Reading a minibinder interface through side-chain swaps

The starting design is a helical minibinder of 88 residues that lies against the helices of its target, a protein from Bacteroidaceae annotated as Staphylococcal protein.

Target sequence: MTLYDTKMMSLLNKLKEYDNQIIMLEKELKALIDQYSDGVTLKQQITLYQLMRSDLNYKNNKKIIESKLTLLRAERDKYYTDEMVNIQRMMDYI

Starting design: SLREYFLAYLSGSPEGIKEFQKDLFYHIVLSLDEIQEAKDPKIKKYYEQLLANYQKMWAAIDDQEKVKKLMKETEKLREDLEKYLKSQ

The predicted pose of the binder on its target:
């Protein structure tokens, strides 16, 4: 296995770790919203949404989850960008 | 993901239909949040179009061919929005 292959496998494994964490947070956000979905009709959607927005527990939990998602997506993007630069620099030296 | 729930919906099972509807509600709520918070009118318009499609799919849940067509439109809108967001 080449050094390039080792570096690319490490990159892909780390991206998978980030993606798994992002998926877990997205599932948490979906679960938060799913609490309100039982028995909802199309006619009631906007009224239910307005009640959800006024629910302090919904607002606070959504903000926490979205803040974690924003940070984690930024960390993933930065990791990918930095590591691709490092790999390219390695290939240029070889 | 929305596509995985859609594929389960195509099976026609009551469970697949129910799970797809829950995912539609999830995306409806997220789209409404984005519309409310949008500062960029183009982002707002994208989410208004997505919201309309999610609501149409909910209303047409018993018509698989209509849901299939709406899903294709929705995936294109989501792709276009993603490209626009990355260009910012």
């Amino acid at each position: 296995m080449t050094l390039y292959d080792t570096k690319m496998m490490s990159l892909l494994n780390k991206l998978k770790e980030y993606d798994n964490q992002i998926i877990m947070l997205e599932k948490e956000l979906k679960a938060l919203i799913d609490q309100y979905s039982d028995g909802v009709t199309l006619k009631q959607q906007i009224t239910l949404y307005q009640l959800m927005r006024s629910d302090l527990n919904y607002k606070n939990n959504k903000k926490i989850i979205e803040s974690k998602l924003t940070l984690l997506r930024a960390e993933r993007d930065k990791y990918y960008t930095d590591e691709m630069v490092n790999i390219q620099r390695m290939m240029d030296y070889i | 993901s929305l596509r995985e729930y859609f594929l389960a919906y195509l099976s026609g099972s009551p469970e697949g239909i129910k799970e797809f509807q829950k995912d539609l509600f999830y995306h409806i709520v997220l789209s409404l949040d984005e519309i409310q918070e949008a500062k960029d009118p183009k982002i707002k318009k994208y989410y208004e179009q997505l919201l309309a499609n999610y609501q149409k799919m909910w209303a047409a849940i018993d018509d698989q061919e209509k849901v299939k067509k709406l899903m294709k439109e929705t995936e294109k809108l989501r792709e276009d929005l993603e490209k626009y967001l990355k260009s910012q």

Nothing here was measured: both the structures and the binding outcomes are computational predictions.

The binder's helix 2 makes most of the contact. Its Phe25, Tyr26, Val29 and Leu30 gather around target Ile33, while its Leu32 and Asp33 meet target Tyr49. From helix 1, Tyr5 rests on target Lys30, and from helix 3, Gln55 and Trp58 reach target Gln45 and Leu42, respectively. Swaps always refer to the binder. Each variant is made from, and compared with, the working design, meaning the best one so far.

How does Asp23→Met + Tyr26→Asp + Asp33→Pro affect complex formation?

Prediction: Complex formation is strongly disfavoured. The variant has no reliable docked arrangement, so only the old contacts can guide us. Binder Asp33 formed hydrogen bonds with target Tyr49 and Tyr58 and salt bridges with target Arg53 and Lys62. Proline lacks that charge and tends to disrupt helices. Aspartate at 26 also removes a ring that covered target Leu29, Lys30 and Ile33. Either change could be costly.

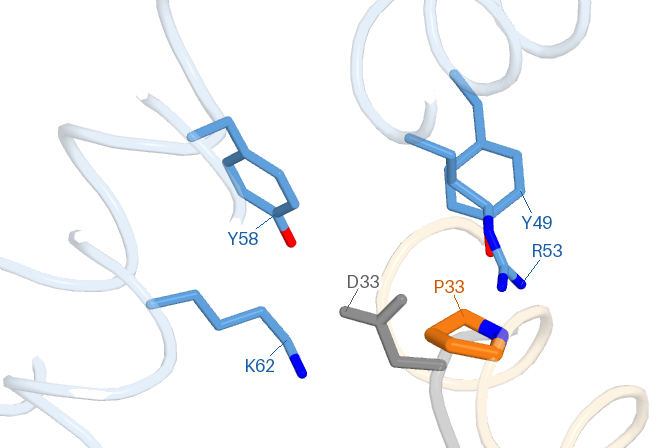
Asp33→Pro beside target Tyr49, Arg53, Tyr58 and Lys62, with the old side chain gray, the new one orange and target residues blue. Dashes in these pictures mark polar contacts in a single prediction; only those that persist from model to model count as bonds in the text.

After Lys22→Arg + Tyr26→Phe + Leu30→Phe, does binding go down?

Prediction: Yes, it drops sharply. The swaps look conservative, yet the complex cannot be modelled with confidence. Binder Lys22 lay against target Asp34, and binder Tyr26 and Leu30 shared target Ile33. A bulkier residue at 30 might crowd that patch, or the tyrosine hydroxyl might matter, but these possibilities cannot be separated.

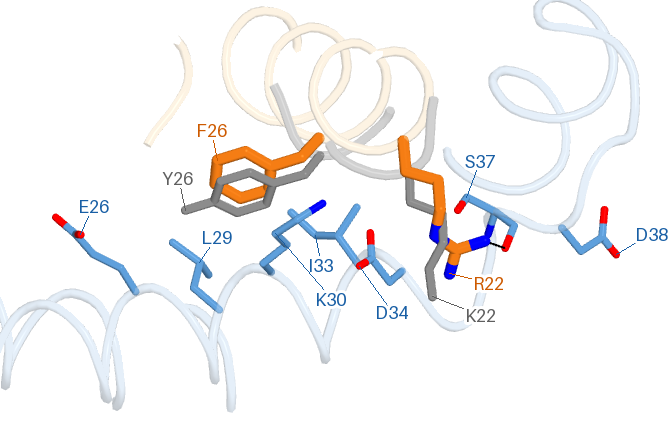
Tyr26→Phe and Lys22→Arg near target Leu29, Lys30, Ile33 and Asp34.

Is Leu2→Met + Gln36→Leu a neutral change for binding?

Prediction: No, it is highly beneficial. Binder Gln36 leaned on target Arg53, and leucine covers both that residue and target Tyr49. A nonpolar side chain plausibly suits the tyrosine ring and the arginine's hydrocarbon stem. Position 2 has no lasting contact either way, making Leu36 the likelier, though unproven, cause. The gain comes even as binder Asp33 loses its hydrogen bond to target Tyr58 and approaches the like-charged target Glu66. Both swaps enter the working design.

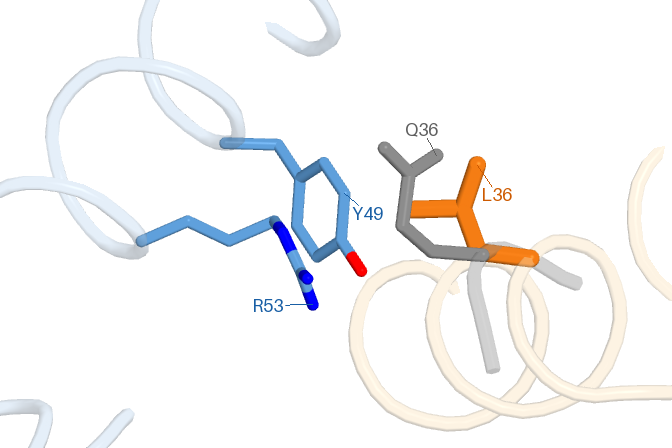
Gln36→Leu beside target Tyr49 and Arg53.

Does Leu7→Asn + Ile28→Val + Tyr47→His give tighter, looser or the same binding?

Prediction: Tighter. Binder positions 7 and 47 stay clear of the target, and valine at 28 only grazes target Gln45, as isoleucine did. Binder Phe25 gains contact with that glutamine, perhaps because its smaller neighbour lets it settle, but the contacts explain little else. All three swaps are carried forward.

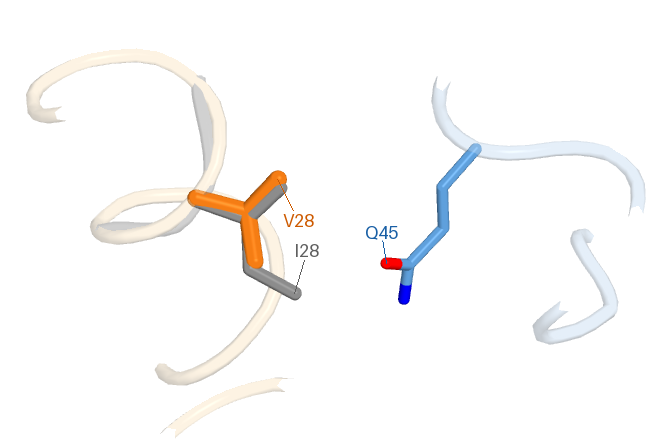
Ile28→Val beside target Gln45.

Would Phe25→Trp + Trp58→Phe make the binder better?

Prediction: Probably not; it looks worse. Tryptophan at 25 keeps the phenylalanine's partners, adds target Val40 and Tyr49, and forms a hydrogen bond to the backbone of target Ile33. Meanwhile, the smaller ring at 58 leaves target Leu42 for Gln45. That lost hydrophobic contact may outweigh the additions, or tryptophan may fit awkwardly at 25. More contacts need not mean a better design.

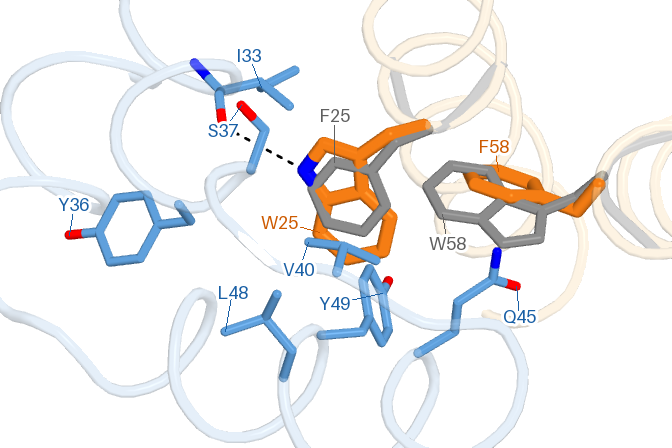
Phe25→Trp and Trp58→Phe with target Ile33, Val40, Gln45 and Tyr49.

What does Lys18→Met + Asp23→Met + Gln55→Met do to complex formation?

Prediction: Complex formation is heavily disfavoured. Methionine at 55 still touches target Leu42 but cannot replace glutamine's hydrogen bond to target Gln45. The other swaps remove charges near oppositely charged target residues, Asp38 for position 18 and Lys30 for position 23. Binder Leu32 also loses target Ile46. The missing polar interactions may contribute, though no swap is tested alone.

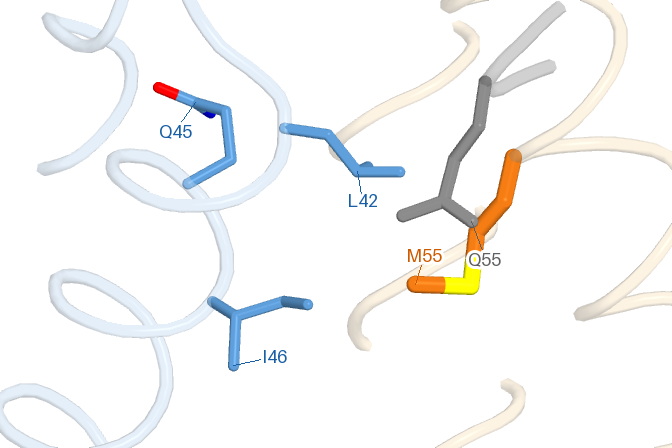
Gln55→Met near target Leu42, Gln45 and Ile46.

With Val28→Ile + Ala38→Thr + Lys66→Glu, does binding weaken?

Prediction: Yes, it weakens. Binder positions 38 and 66 make no persistent contact, and the restored isoleucine only skims target Gln45. However, binder Phe25 and Gln55 both lose their hold on that glutamine, and a new salt bridge from binder Glu37 to target Arg53 does not rescue the variant. This fits the idea that valine at 28 leaves its neighbours useful room.

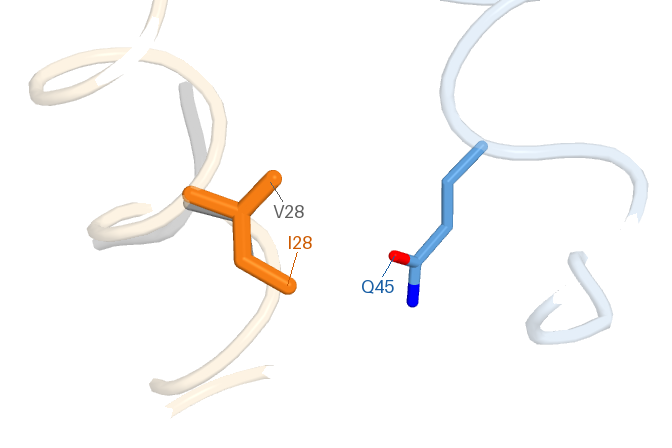
Val28→Ile next to target Gln45.

As far as binding goes, is Tyr26→Phe + Leu30→Val + Leu32→Val neutral?

Prediction: No, it is very detrimental. No dependable binding arrangement emerges. Binder Leu32 reached target Ile46 and Tyr49, while binder Leu30 was only marginally involved. Valine is shorter and less suited to helices, so both reach and helix stability could suffer. Tyr26→Phe again accompanies a large setback, which raises suspicion without establishing blame.

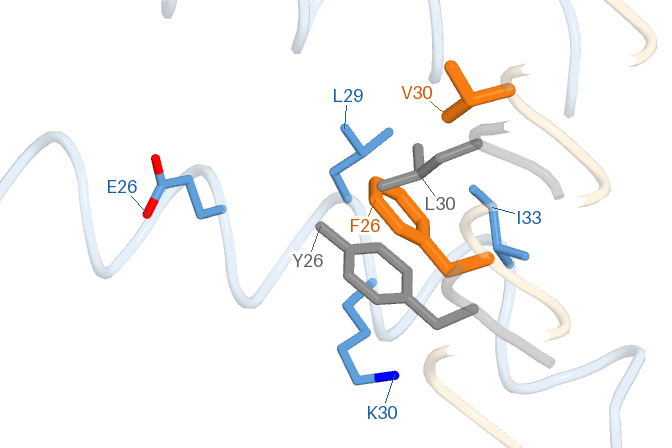
Tyr26→Phe and Leu30→Val near target Glu26, Leu29, Lys30 and Ile33.

What is the verdict on Asp23→Tyr + Glu34→Lys + Lys72→Glu: tighter, looser or the same?

Prediction: Tighter. Tyrosine at 23 has less contact with target Lys30 than aspartate had, so a negative charge there appears dispensable. Binder positions 34 and 72 have no regular target partner. Binder Trp58 adds contact with target Val40, which may help, though how these swaps produce the gain is unclear. The working design takes all three.

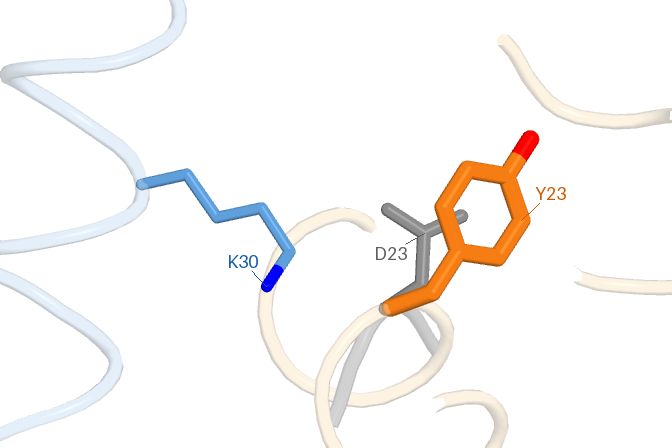
Asp23→Tyr beside target Lys30.

Would Phe25→Tyr + Tyr26→Asp + Val29→Ile improve the binder?

Prediction: Probably not; it looks much worse. The variant finds no convincing position on the target. All three original residues touched target Ile33. The swaps bring a hydroxyl, a charge and extra bulk to this largely hydrophobic patch, and any of them could upset the fit.

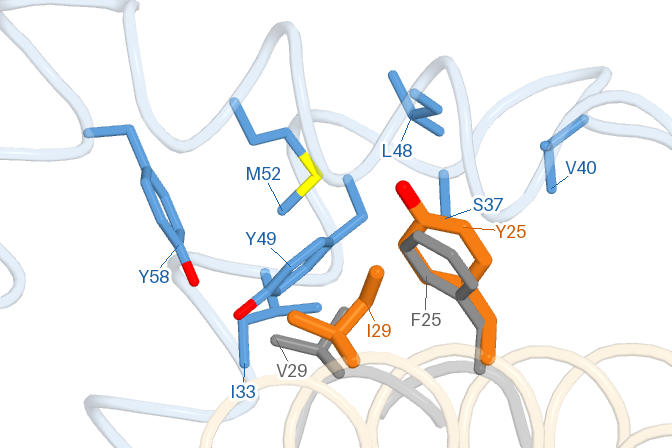
Phe25→Tyr and Val29→Ile, laid onto the earlier design's pose, with target Ile33, Leu48, Tyr49 and Met52.

How does complex formation respond to Tyr5→Glu + Tyr26→Ile?

Prediction: It is strongly disfavoured. Both binder tyrosines lay against target Lys30. Glutamate at 5 makes no stable contact, despite its complementary charge. Isoleucine at 26 keeps target Lys30 and Ile33 but misses Leu29, and binder Lys22 comes away from target Asp34. This part of the target seems to prefer broad rings along its lysine's hydrocarbon stem.

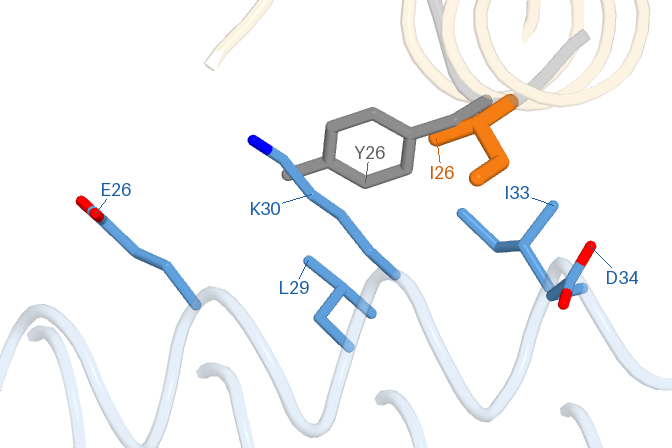
Tyr26→Ile with target Leu29, Lys30, Ile33 and Asp34.

Does binding fall after Lys18→Arg + Phe25→Met + Leu36→Gln?

Prediction: Yes, it falls. Arginine at 18 gains a salt bridge to target Asp38. However, methionine at 25 loses target Ile33 and Met52 while picking up Val40, and glutamine at 36 only brushes target Tyr49 and Arg53. The nonpolar packing given up is probably worth more than the new charge pair.

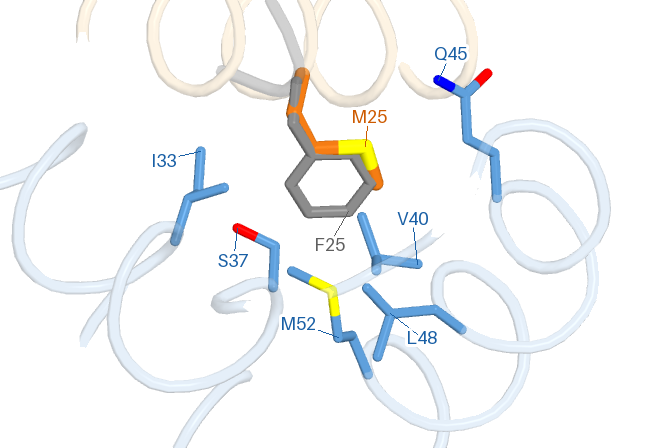
Phe25→Met among target Ile33, Ser37, Val40, Gln45, Leu48 and Met52.

Is His27→Arg + Trp58→His + Glu72→Lys neutral for binding?

Prediction: No, it is detrimental. Only position 58 contacts the target consistently. Histidine there forms a hydrogen bond to target Gln45 but abandons target Val40 and Leu42, which a large, mostly nonpolar ring presumably covers better. Indirect effects remain possible, particularly as the swap at 72 undoes part of an earlier improvement.

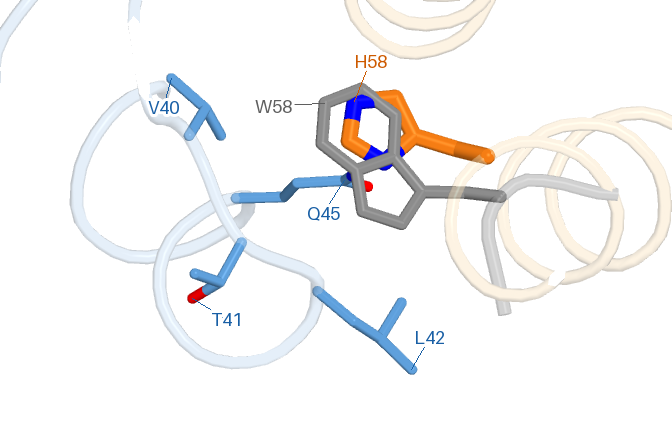
Trp58→His near target Val40, Thr41, Leu42 and Gln45.

Is binding tighter, looser or the same with Phe25→Leu + Leu32→Trp?

Prediction: Much looser. Leucine at 25, like methionine, falls short of target Ile33 and Met52. Tryptophan at 32 keeps target Ile46 and Tyr49 and adds Gln45, while binder Trp58 loses target Val40. Extra bulk at 32 apparently cannot make up for an underfilled site at 25, and may itself disturb the fit.

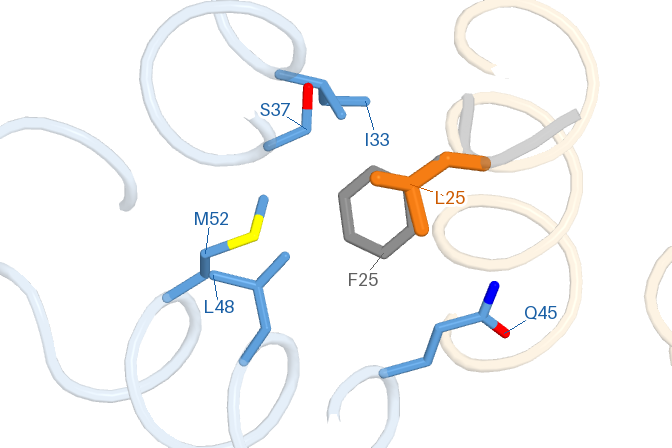
Phe25→Leu with target Ile33, Ser37, Gln45, Leu48 and Met52.

Would Lys22→His + Leu32→Met make a better binder?

Prediction: Probably not; it looks worse. Histidine at 22 stays against target Asp34 and adds a hydrogen bond to target Ser37, and methionine at 32 keeps leucine's partners. The contacts do not explain the decline. A weaker positive charge beside the aspartate, or methionine's greater flexibility, might contribute.

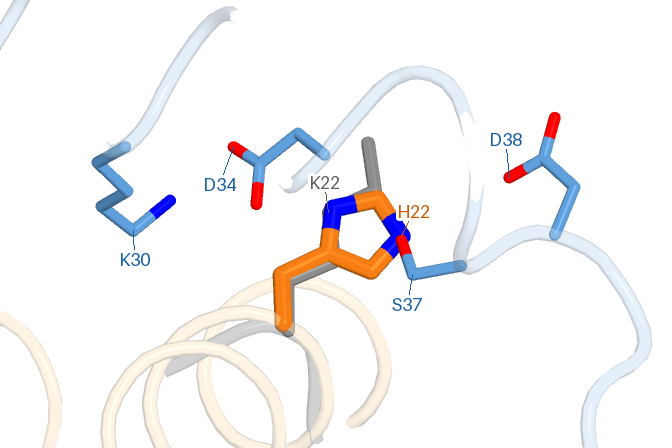
Lys22→His near target Lys30, Asp34, Ser37 and Asp38.

What effect does Phe25→Met + Leu32→Phe + Trp58→Phe have on complex formation?

Prediction: Complex formation is disfavoured. Methionine at 25 retains only target Ser37 and Leu48. Phenylalanine at 32 trades target Ile46 for Gln45, and phenylalanine at 58 keeps target Leu42 but loses Val40. Each position gives up a hydrophobic partner, so the cost may be shared.

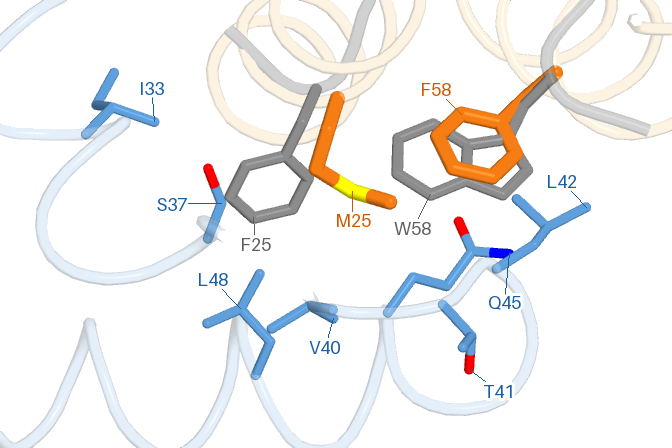
Phe25→Met and Trp58→Phe with target Ile33, Ser37, Val40, Leu42 and Leu48.

The best design overall carries Leu2→Met + Leu7→Asn + Asp23→Tyr + Ile28→Val + Glu34→Lys + Gln36→Leu + Tyr47→His + Lys72→Glu. It is predicted to bind far better than the start, with a confidently modelled interface.

Final design: SMREYFNAYLSGSPEGIKEFQKYLFYHVVLSLDKILEAKDPKIKKYHEQLLANYQKMWAAIDDQEKVKKLMEETEKLREDLEKYLKSQ

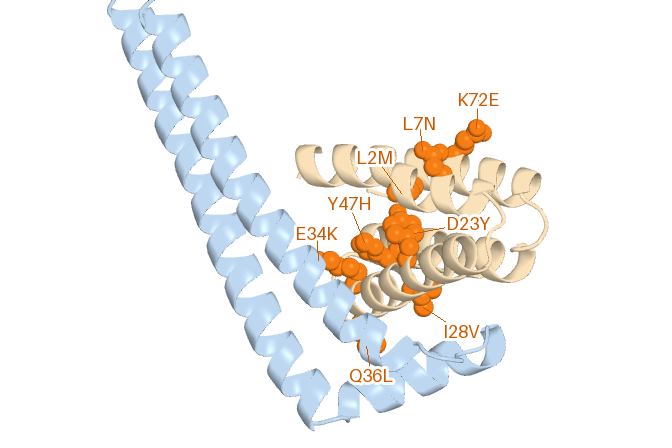
The whole final complex, with the target pale blue, the binder pale orange and side chains that differ from the start as orange spheres.

For this target, the predictions favour a binder with well-fitted aromatic and nonpolar side chains, bearing in mind that every swap was tested alongside others. On helix 2, they favour Phe25 spanning target Ile33, Leu48 and Met52, and Tyr26 covering target Leu29, Lys30 and Ile33, supported by Tyr5 from helix 1. Val29, Leu32 and Leu36 supply compact nonpolar surfaces around target Tyr49, with valine preferred at the edge position 28. On helix 3, the large ring of Trp58 suits target Val40 and Leu42. The polar partners to preserve are binder Lys22 by target Asp34, binder Asp33 with target Tyr49 and Lys62, and binder Gln55 with target Gln45.

The predictions argue against shrinking the rings at 25 and 58, replacing Tyr26 or Leu32 even with similar residues, putting proline in helix 2, and trading hydrophobic coverage for an extra hydrogen bond or salt bridge.